The starting design was a helical minibinder of 67 residues, modelled against NusA, a bacterial transcription termination and antitermination protein.

Target sequence: MVVQAISREAGSRTKIAVYSNDENVDPIGACVGPKGARVAAVVDELKGEKIDIIKYSSDPIQFVAEALSPADVISVQMKEDGKSCTVIVPDDQLSLAIGKEGQNARLAAKLTGFKIDIRPESQGL

Starting design: DRRRRRRREIKEFMRAILRLLFGPEIVRRLPGPVDRMLERVVARYEDEGSETEIMQELTAELEARLQ

A model of the two together, with the target as the first chain:
Amino acid sequence: MVVQAISREAGSRTKIAVYSNDENVDPIGACVGPKGARVAAVVDELKGEKIDIIKYSSDPIQFVAEALSPADVISVQMKEDGKSCTVIVPDDQLSLAIGKEGQNARLAAKLTGFKIDIRPESQGL
Amino acid sequence: DRRRRRRREIKEFMRAILRLLFGPEIVRRLPGPVDRMLERVVARYEDEGSETEIMQELTAELEARLQ
Repeated sequence: MVVQAISREAGSRTKIAVYSNDENVDPIGACVGPKGARVAAVVDELKGEKIDIIKYSSDPIQFVAEALSPADVISVQMKEDGKSCTVIVPDDQLSLAIGKEGQNARLAAKLTGFKIDIRPESQGL
Repeated sequence: DRRRRRRREIKEFMRAILRLLFGPEIVRRLPGPVDRMLERVVARYEDEGSETEIMQELTAELEARLQ
């Protein structure tokens, strides 16, 4: 199990990008545990800090899509500057993708190293 | 005071994440070695280390110890 990156707002929420060199190991399932019990115990220990386990991908499109969990990502378009991207989500998941006070999007941007511009499907190209 | 509180908080966070990654039993069964590792690594990175850098070193050391 390899930790690729962490983005954290202490006391509130953390995203952890993990990767397994063992094809027989699902890194998400290993961390979450049966019915989420392992991650739930850690959340309790950290006094309610939310923990998102993100599967790392060397494909930046896939990595950004994973980092915005739990929102469903329809598409990711990398901009020509190589430093930013536009992400399209379902209209009814725009608030989920952005998160309270922008937290989900901010943590995903820190995790991946990209500037992330989130747009709803009805307004996206 | 603030520095000590921050360092203690970071160690508690890193221990909890190690429990998540390696399972609670491994961390629970090696409390002395895990505590010494946390103290050493967190102290080394205390002013300039990101959570990513600290956790990567902790996981590498713990995996080496388990081998």

Binder helix 1 lay across a largely hydrophobic patch. Its F13 rested against target R8, T14 and L46, while its L20 sat among target C31, R38, V39 and V42. Binder E9 and R19 formed salt bridges with target R8 and E45, respectively. Helix 4 followed the target's first strand, where binder T52 and Q56 hydrogen-bonded to the backbone.

All structures and binding effects described here were computed, and none was measured. Each mutant was compared with the parent sequence, meaning the best design up to that point.

## Mutant 1: F13R+E63N

Binder F13 lay against target R8, T14 and L46, and E63 grazed target M1. Predicted binding was far weaker. R13 gained a hydrogen bond to target T14 and a salt bridge with E49, and N63 bonded to the target's M1 backbone. However, R13 placed a positive charge beside target R8, which, with the loss of the ring, may have outweighed these gains.

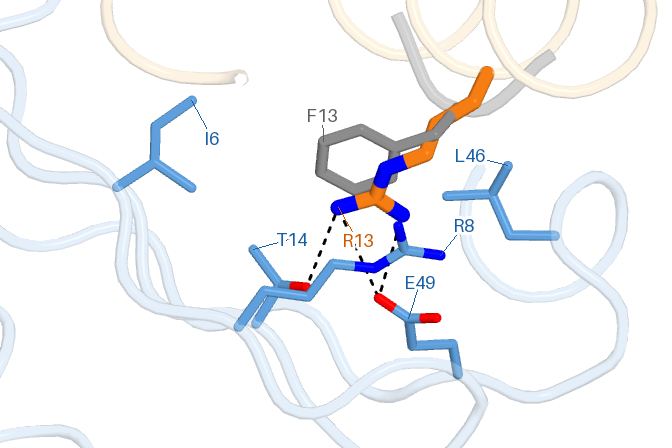
F13R with target I6, R8, T14, L46 and E49, showing the old side chain in gray, the new in orange and the target's residues in blue. These views use one predicted model apiece and draw its polar contacts as dashes; a bond that most other predictions lack is treated as absent in the text.

## Mutant 2: I17M+R19M

In helix 1, I17 touched target I16 and R19 paired with target E45. The calculation favored the mutant, which became the parent sequence. M17 lightly brushed target I16, V42, L46 and I51, and M19 lay against E45. Binder F13 also reached target I6, while L20 traded packing against target R38 for I53. Flexible methionines may have let the helix settle more closely, though neither swap was tested alone.

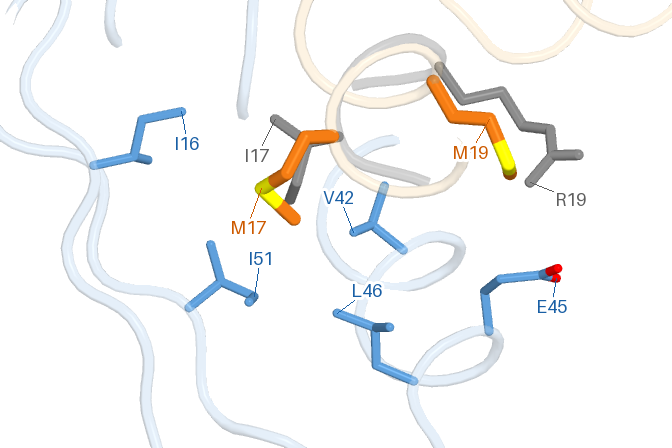
I17M+R19M near target I16, V42, E45, L46 and I51.

## Mutant 3: E51D+M55A

On helix 4, E51 contacted target I6, and M55 covered target V3 and I6. The mutant was a better predicted binder, and both swaps were carried forward. D51 retained its contact and A55 only skimmed I6, while binder L20 now reached target I16. Shorter side chains here possibly allowed helix 1 to seat more deeply.

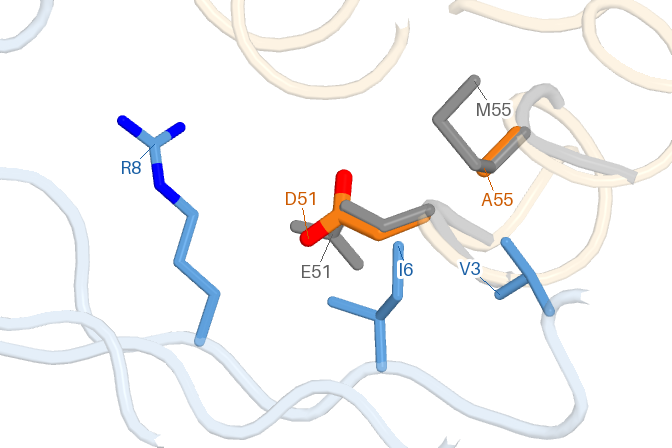
E51D+M55A beside target V3, I6 and R8.

## Mutant 4: F13I+L20F

Binder F13 now contacted target I6, R8, T14 and L46, and L20 occupied a pocket of target I16, C31, V39, V42 and I53. The calculation strongly disfavored this pair. I13 met only target R8 and E49, while F20 exchanged target I16 for I51. Both residues remained hydrophobic, so shape probably mattered.

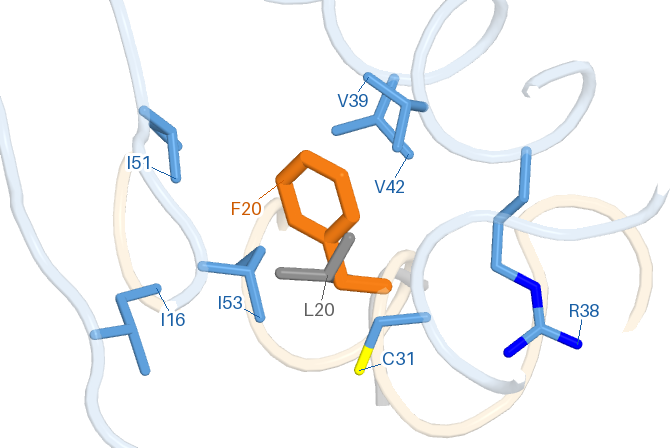
L20F among target I16, C31, R38, V39, V42, I51 and I53.

## Mutant 5: M19L+F22L

Binder M19 rested on target E45, and F22 had slight contact with target R38. Predicted binding fell sharply. L19 touched target A41 and E45, and L22 still grazed R38, but binder L20 lost target V39 and L21 lost target V3. A small shift of the helix was possible, although the contacts did not explain so large a loss.

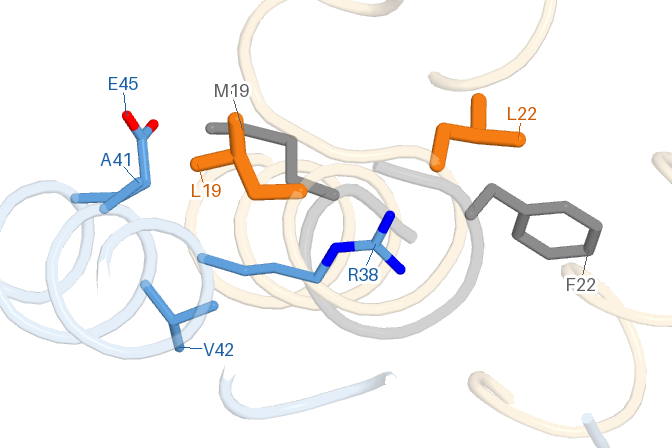
M19L+F22L near target R38, A41, V42 and E45.

## Mutant 6: F13H+A16L+F22W+Q56E

Binder F13 filled its site beside target R8, A16 faced target E45 and L46, F22 brushed target R38, and Q56 bonded to the target's V3 backbone. This was a much poorer predicted binder, with no reliable placement on the target. Crowding at position 16 or greater polarity at 13 could have contributed, but the swaps could not be separated.

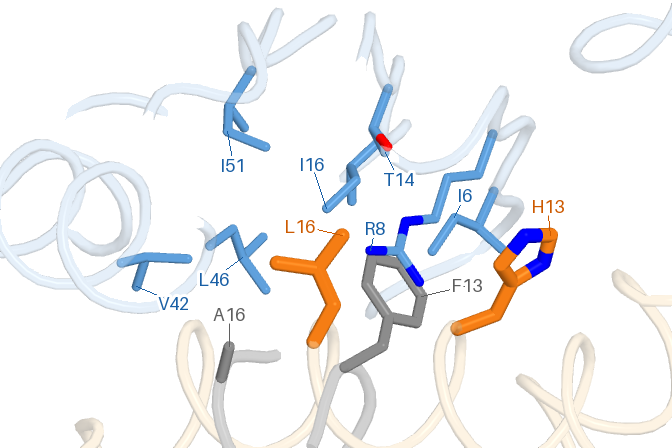
A16L+F13H with target I6, R8, T14, I16, V42, L46 and I51.

## Mutant 7: E12F+M19R+Q56D+E63V

Binder E12 and E63 lightly touched target L46 and M1, respectively, while M19 lay on target E45 and Q56 bonded to target V3. Predicted binding was much weaker, and the binding mode was uncertain. Aspartate lacks glutamine's amide donor, so the backbone bond was one plausible casualty.

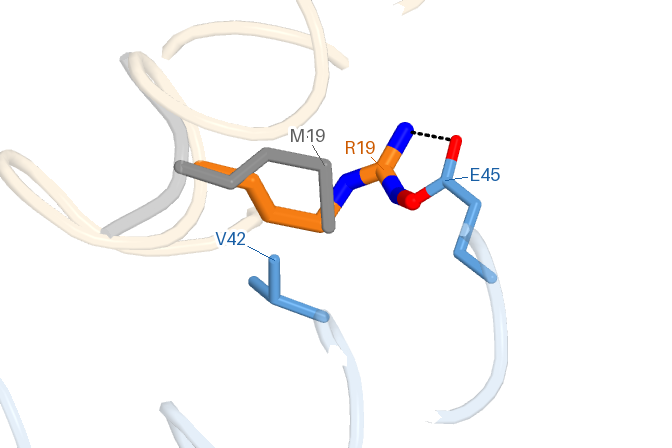
M19R beside target V42 and E45.

## Mutant 8: F13L+L20V

These swaps shortened binder F13, which spanned target I6 to L46, and L20, which filled the pocket around target V39. The mutant was heavily disfavored by the calculation. L13 lost target L46, and V20 lost target I16, V39 and I53. Both sites appeared underfilled, and a new salt bridge from binder E12 to target R8 did not compensate.

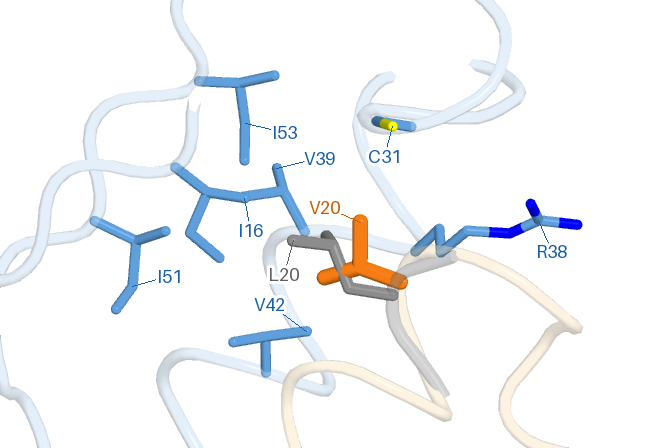
L20V among target I16, C31, R38, V39, V42, I51 and I53.

## Mutant 9: E12L+F13H+L21V+Q56E

In the parent sequence, E12 skimmed target L46, F13 sat beside target R8, and L21 and Q56 both contacted target V3. A far poorer predicted binder resulted. L12 remained peripheral, and H13 hydrogen-bonded to target R8 and T14 but lost I6. V21 shifted to target M1 and R38, while E56 lost its backbone bond, plausibly because a carboxylate cannot donate one.

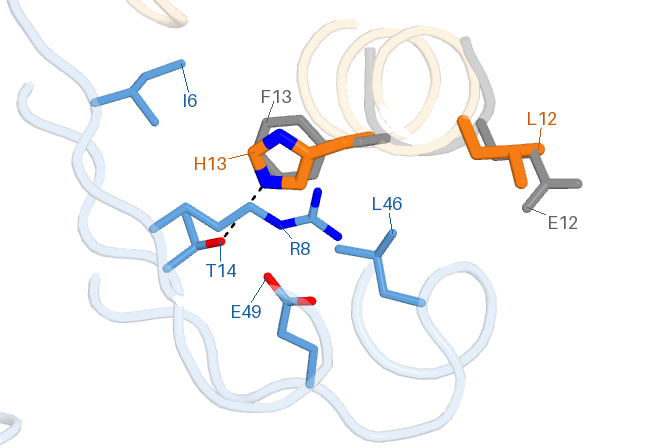
F13H+E12L near target I6, R8, T14, L46 and E49.

## Mutant 10: F13E+L20Y+D51V+E63V

Binder F13 and L20 occupied their hydrophobic sites, D51 touched target I6, and E63 grazed target M1. Predicted binding weakened greatly, and no dependable complex emerged. Introducing a charge and a hydroxyl into two largely nonpolar sites was a likely cause.

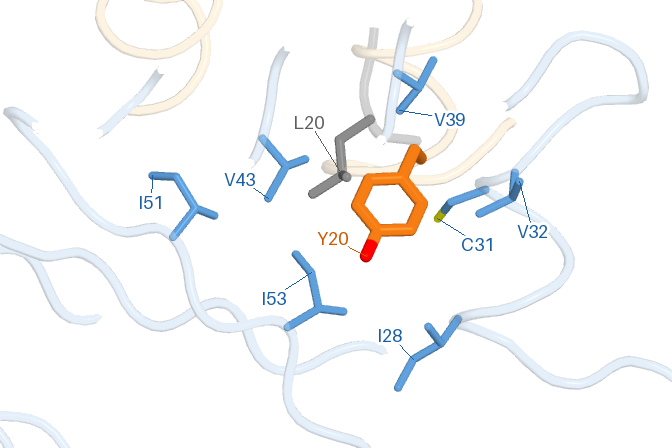
L20Y with target I28, C31, V32, V39, V43, I51 and I53.

## Mutant 11: F13W+M17I

Binder F13 contacted target I6, R8, T14 and L46, and M17 brushed target I16, V42, L46 and I51. The calculation disfavored the mutant by a wide margin. W13 kept the ring's partners and added a hydrogen bond to target E49, whereas the restored I17 only grazed target I16. The indole may have been too bulky, but the contacts offered no clear explanation.

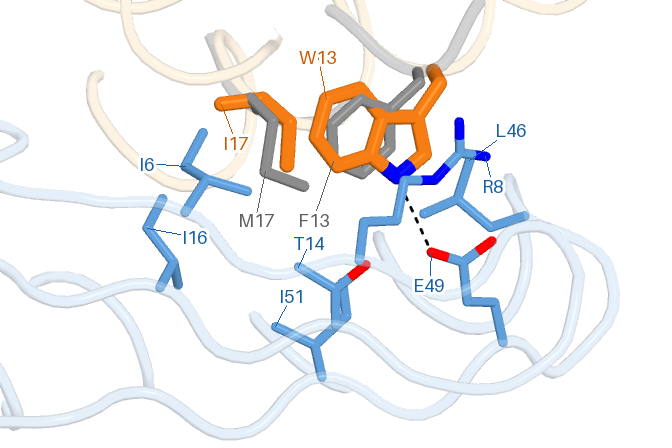
F13W+M17I among target I6, R8, T14, I16, L46, E49 and I51.

## Mutant 12: A16Y+L20R+L21N+G23A

Binder A16 faced target E45 and L46, L20 filled its pocket, L21 touched target V3, and the loop residue G23 lay near target R38. The mutant was a much poorer predicted binder and could not be placed with confidence. Arginine in a hydrophobic pocket near target R38 would probably be costly, as would losing leucine's nonpolar surface at 21.

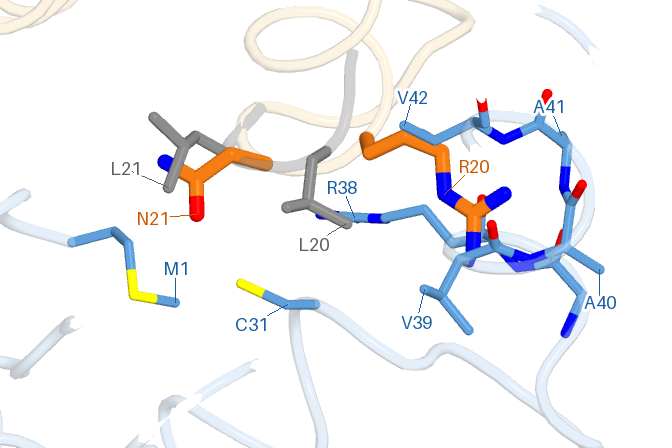
L20R+L21N laid onto the parent sequence's pose, near target M1, C31, R38, V39 and V42.

## Mutant 13: A16Y+F22D

Binder A16 sat against target E45 and L46, while F22 only brushed target R38. Predicted binding was again far weaker, without a trustworthy pose. Tyrosine may not have fitted where a methyl group lay between the helices, and aspartate could have disturbed the binder's own packing.

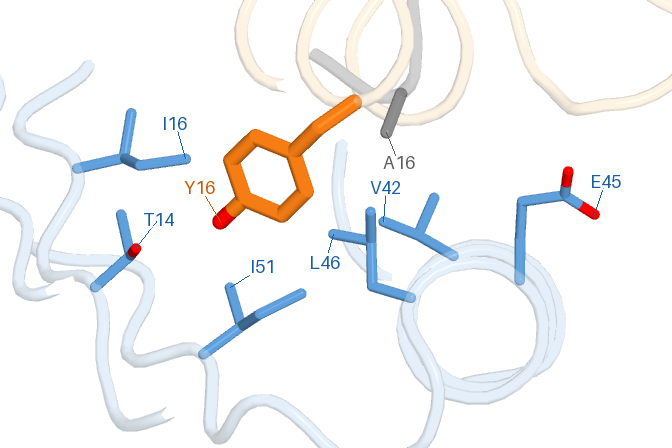
A16Y near target T14, I16, V42, E45, L46 and I51.

## Mutant 14: E12T+I26T+R44K+E63R

Binder E12 grazed target L46 and E63 grazed target M1, while I26 and R44, in helices 2 and 3, made no lasting target contact. Predicted binding was stronger, and this became the parent sequence. R63 hydrogen-bonded to the target's M1 backbone, and T12 lightly touched target E45 and L46. The new bond or the removal of an acid near E45 may have helped, but no swap could be credited individually.

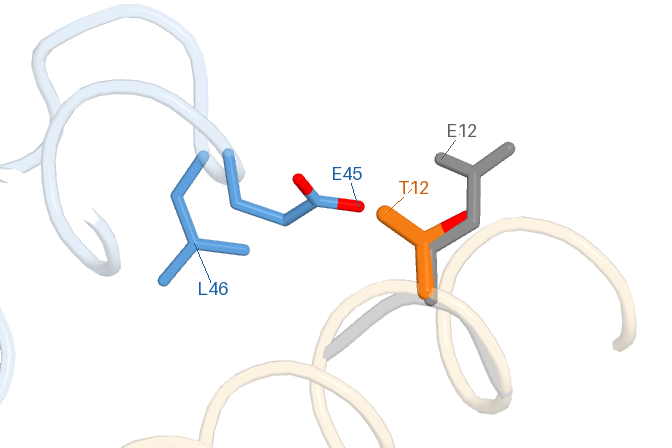
E12T beside target E45 and L46.

## Mutant 15: F13Y+L20Y+Q56H+R63Y

Binder F13 and L20 held their usual sites, Q56 bonded to the backbone of target V3 and Q4, and R63 to that of M1. The calculation strongly disfavored the mutant. Y13 lost target I6 and T14, Y20 lost target I16 and C31, and H56 and Y63 gave up the bonds to Q4 and M1. Both helices seemed to fit less well.

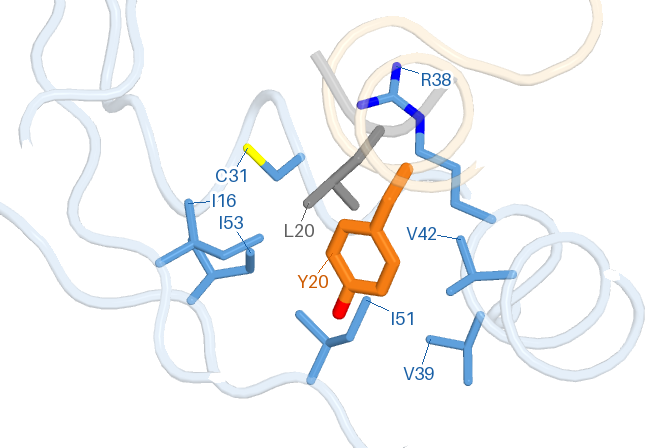
L20Y among target I16, C31, R38, V39, V42, I51 and I53.

## Mutant 16: F13I+R15K+M19D+L20I

Alongside binder F13 and L20 in their hydrophobic sites, R15 grazed target E45 and M19 lay against it. This was a far poorer predicted binder. I13 lost target I6 and L46, I20 lost target I16 and V39 while gaining I51, and K15 and D19 both left E45. Isoleucine's branching probably suited neither site, and D19 may have been repelled by E45.

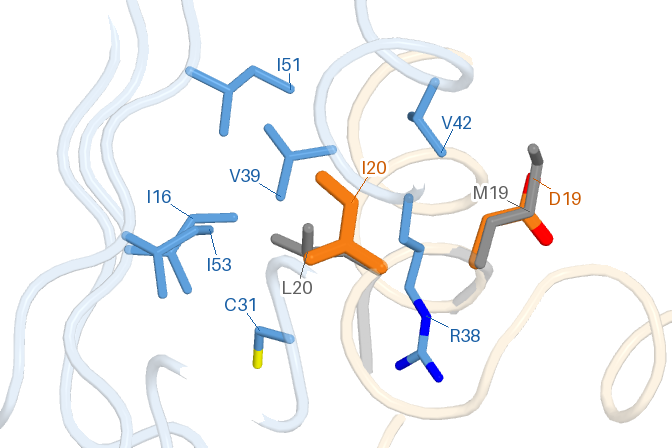
L20I+M19D near target I16, C31, R38, V39, V42, I51 and I53.

## Mutant 17: F13L+L21F+F22M+R63M

Binder F13 spanned its site, L21 covered target M1 and V3, F22 skimmed target R38, and R63 bonded to target M1. Predicted binding dropped steeply. F21 additionally reached target C31 and M22 stayed marginal, but L13 retained only target R8 and M63 lost contact. The extra packing at 21 apparently could not offset these losses.

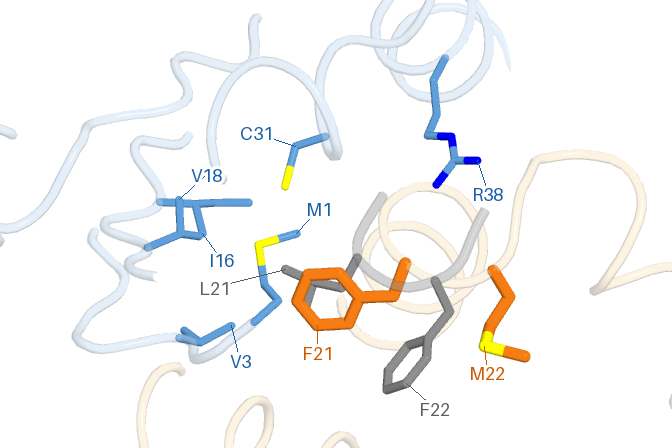
L21F+F22M with target M1, V3, I16, V18, C31 and R38.

## Mutant 18: L21A+D51P

Binder L21 lay over target M1 and V3, and D51 touched target I6. The mutant was disfavored by the calculation, though less severely than the earlier rejected ones. P51 kept its contact, but A21 only brushed target M1 and R38, and binder L20 lost target V39 and I53. L21 may have helped seat its neighbour, although proline could also have altered helix 4.

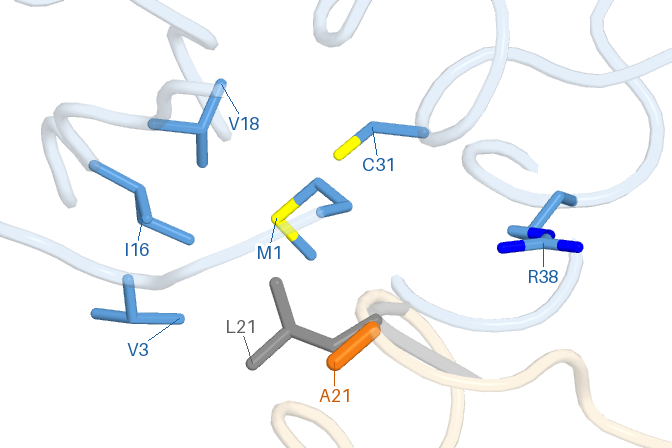
L21A near target M1, V3, I16, V18, C31 and R38.

## Mutant 19: I10Q+A43I

Neither binder I10, in helix 1, nor A43, in helix 3, had a consistent target partner. Predicted binding was essentially unchanged, and the parent sequence was retained. Q10 just reached target R8 and I43 stayed clear of the target, so both probably lay too far out to matter.

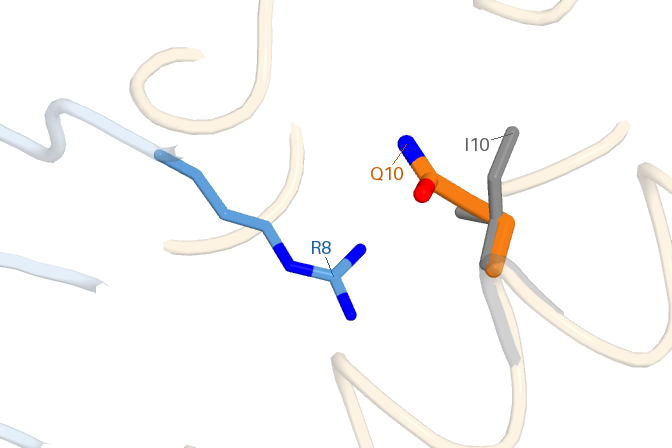
I10Q beside target R8.

## The final design and the target's preferences

The best design was mutant 14, which carried E12T+I17M+R19M+I26T+R44K+E51D+M55A+E63R. It was a far better predicted binder than the starting design, with a confidently modelled interface.

Final design: DRRRRRRREIKTFMRAMLMLLFGPETVRRLPGPVDRMLERVVAKYEDEGSDTEIAQELTAELRARLQ

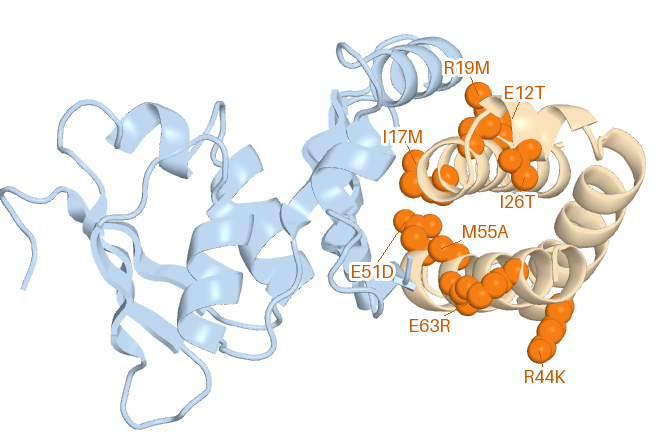
The whole final complex, with the target in pale blue, the binder in pale orange and side chains that differ from the start as orange spheres.

The predictions favored a hydrophobic face on helix 1, with phenylalanine at 13 against target I6, R8, T14 and L46, and leucine at 20 in the pocket of target I16, C31, V39, V42 and I53. Every mutant that altered either was a far poorer predicted binder, although each also carried other swaps. Around these anchors, the favored pattern was a small alanine at 16, flexible methionines at 17 and 19, and leucine at 21 over target M1 and V3.

On helix 4, the predictions favored short side chains at 51 and 55, with T52, Q56 and R63 hydrogen-bonding to the target's backbone at I6, V3 and Q4, and M1. They argued against charged, larger or smaller replacements at 13 and 20, bulk at 16, acids at 19 and 56, and replacement of F22. Above all, added polar contacts did not make up for a poorer hydrophobic fit.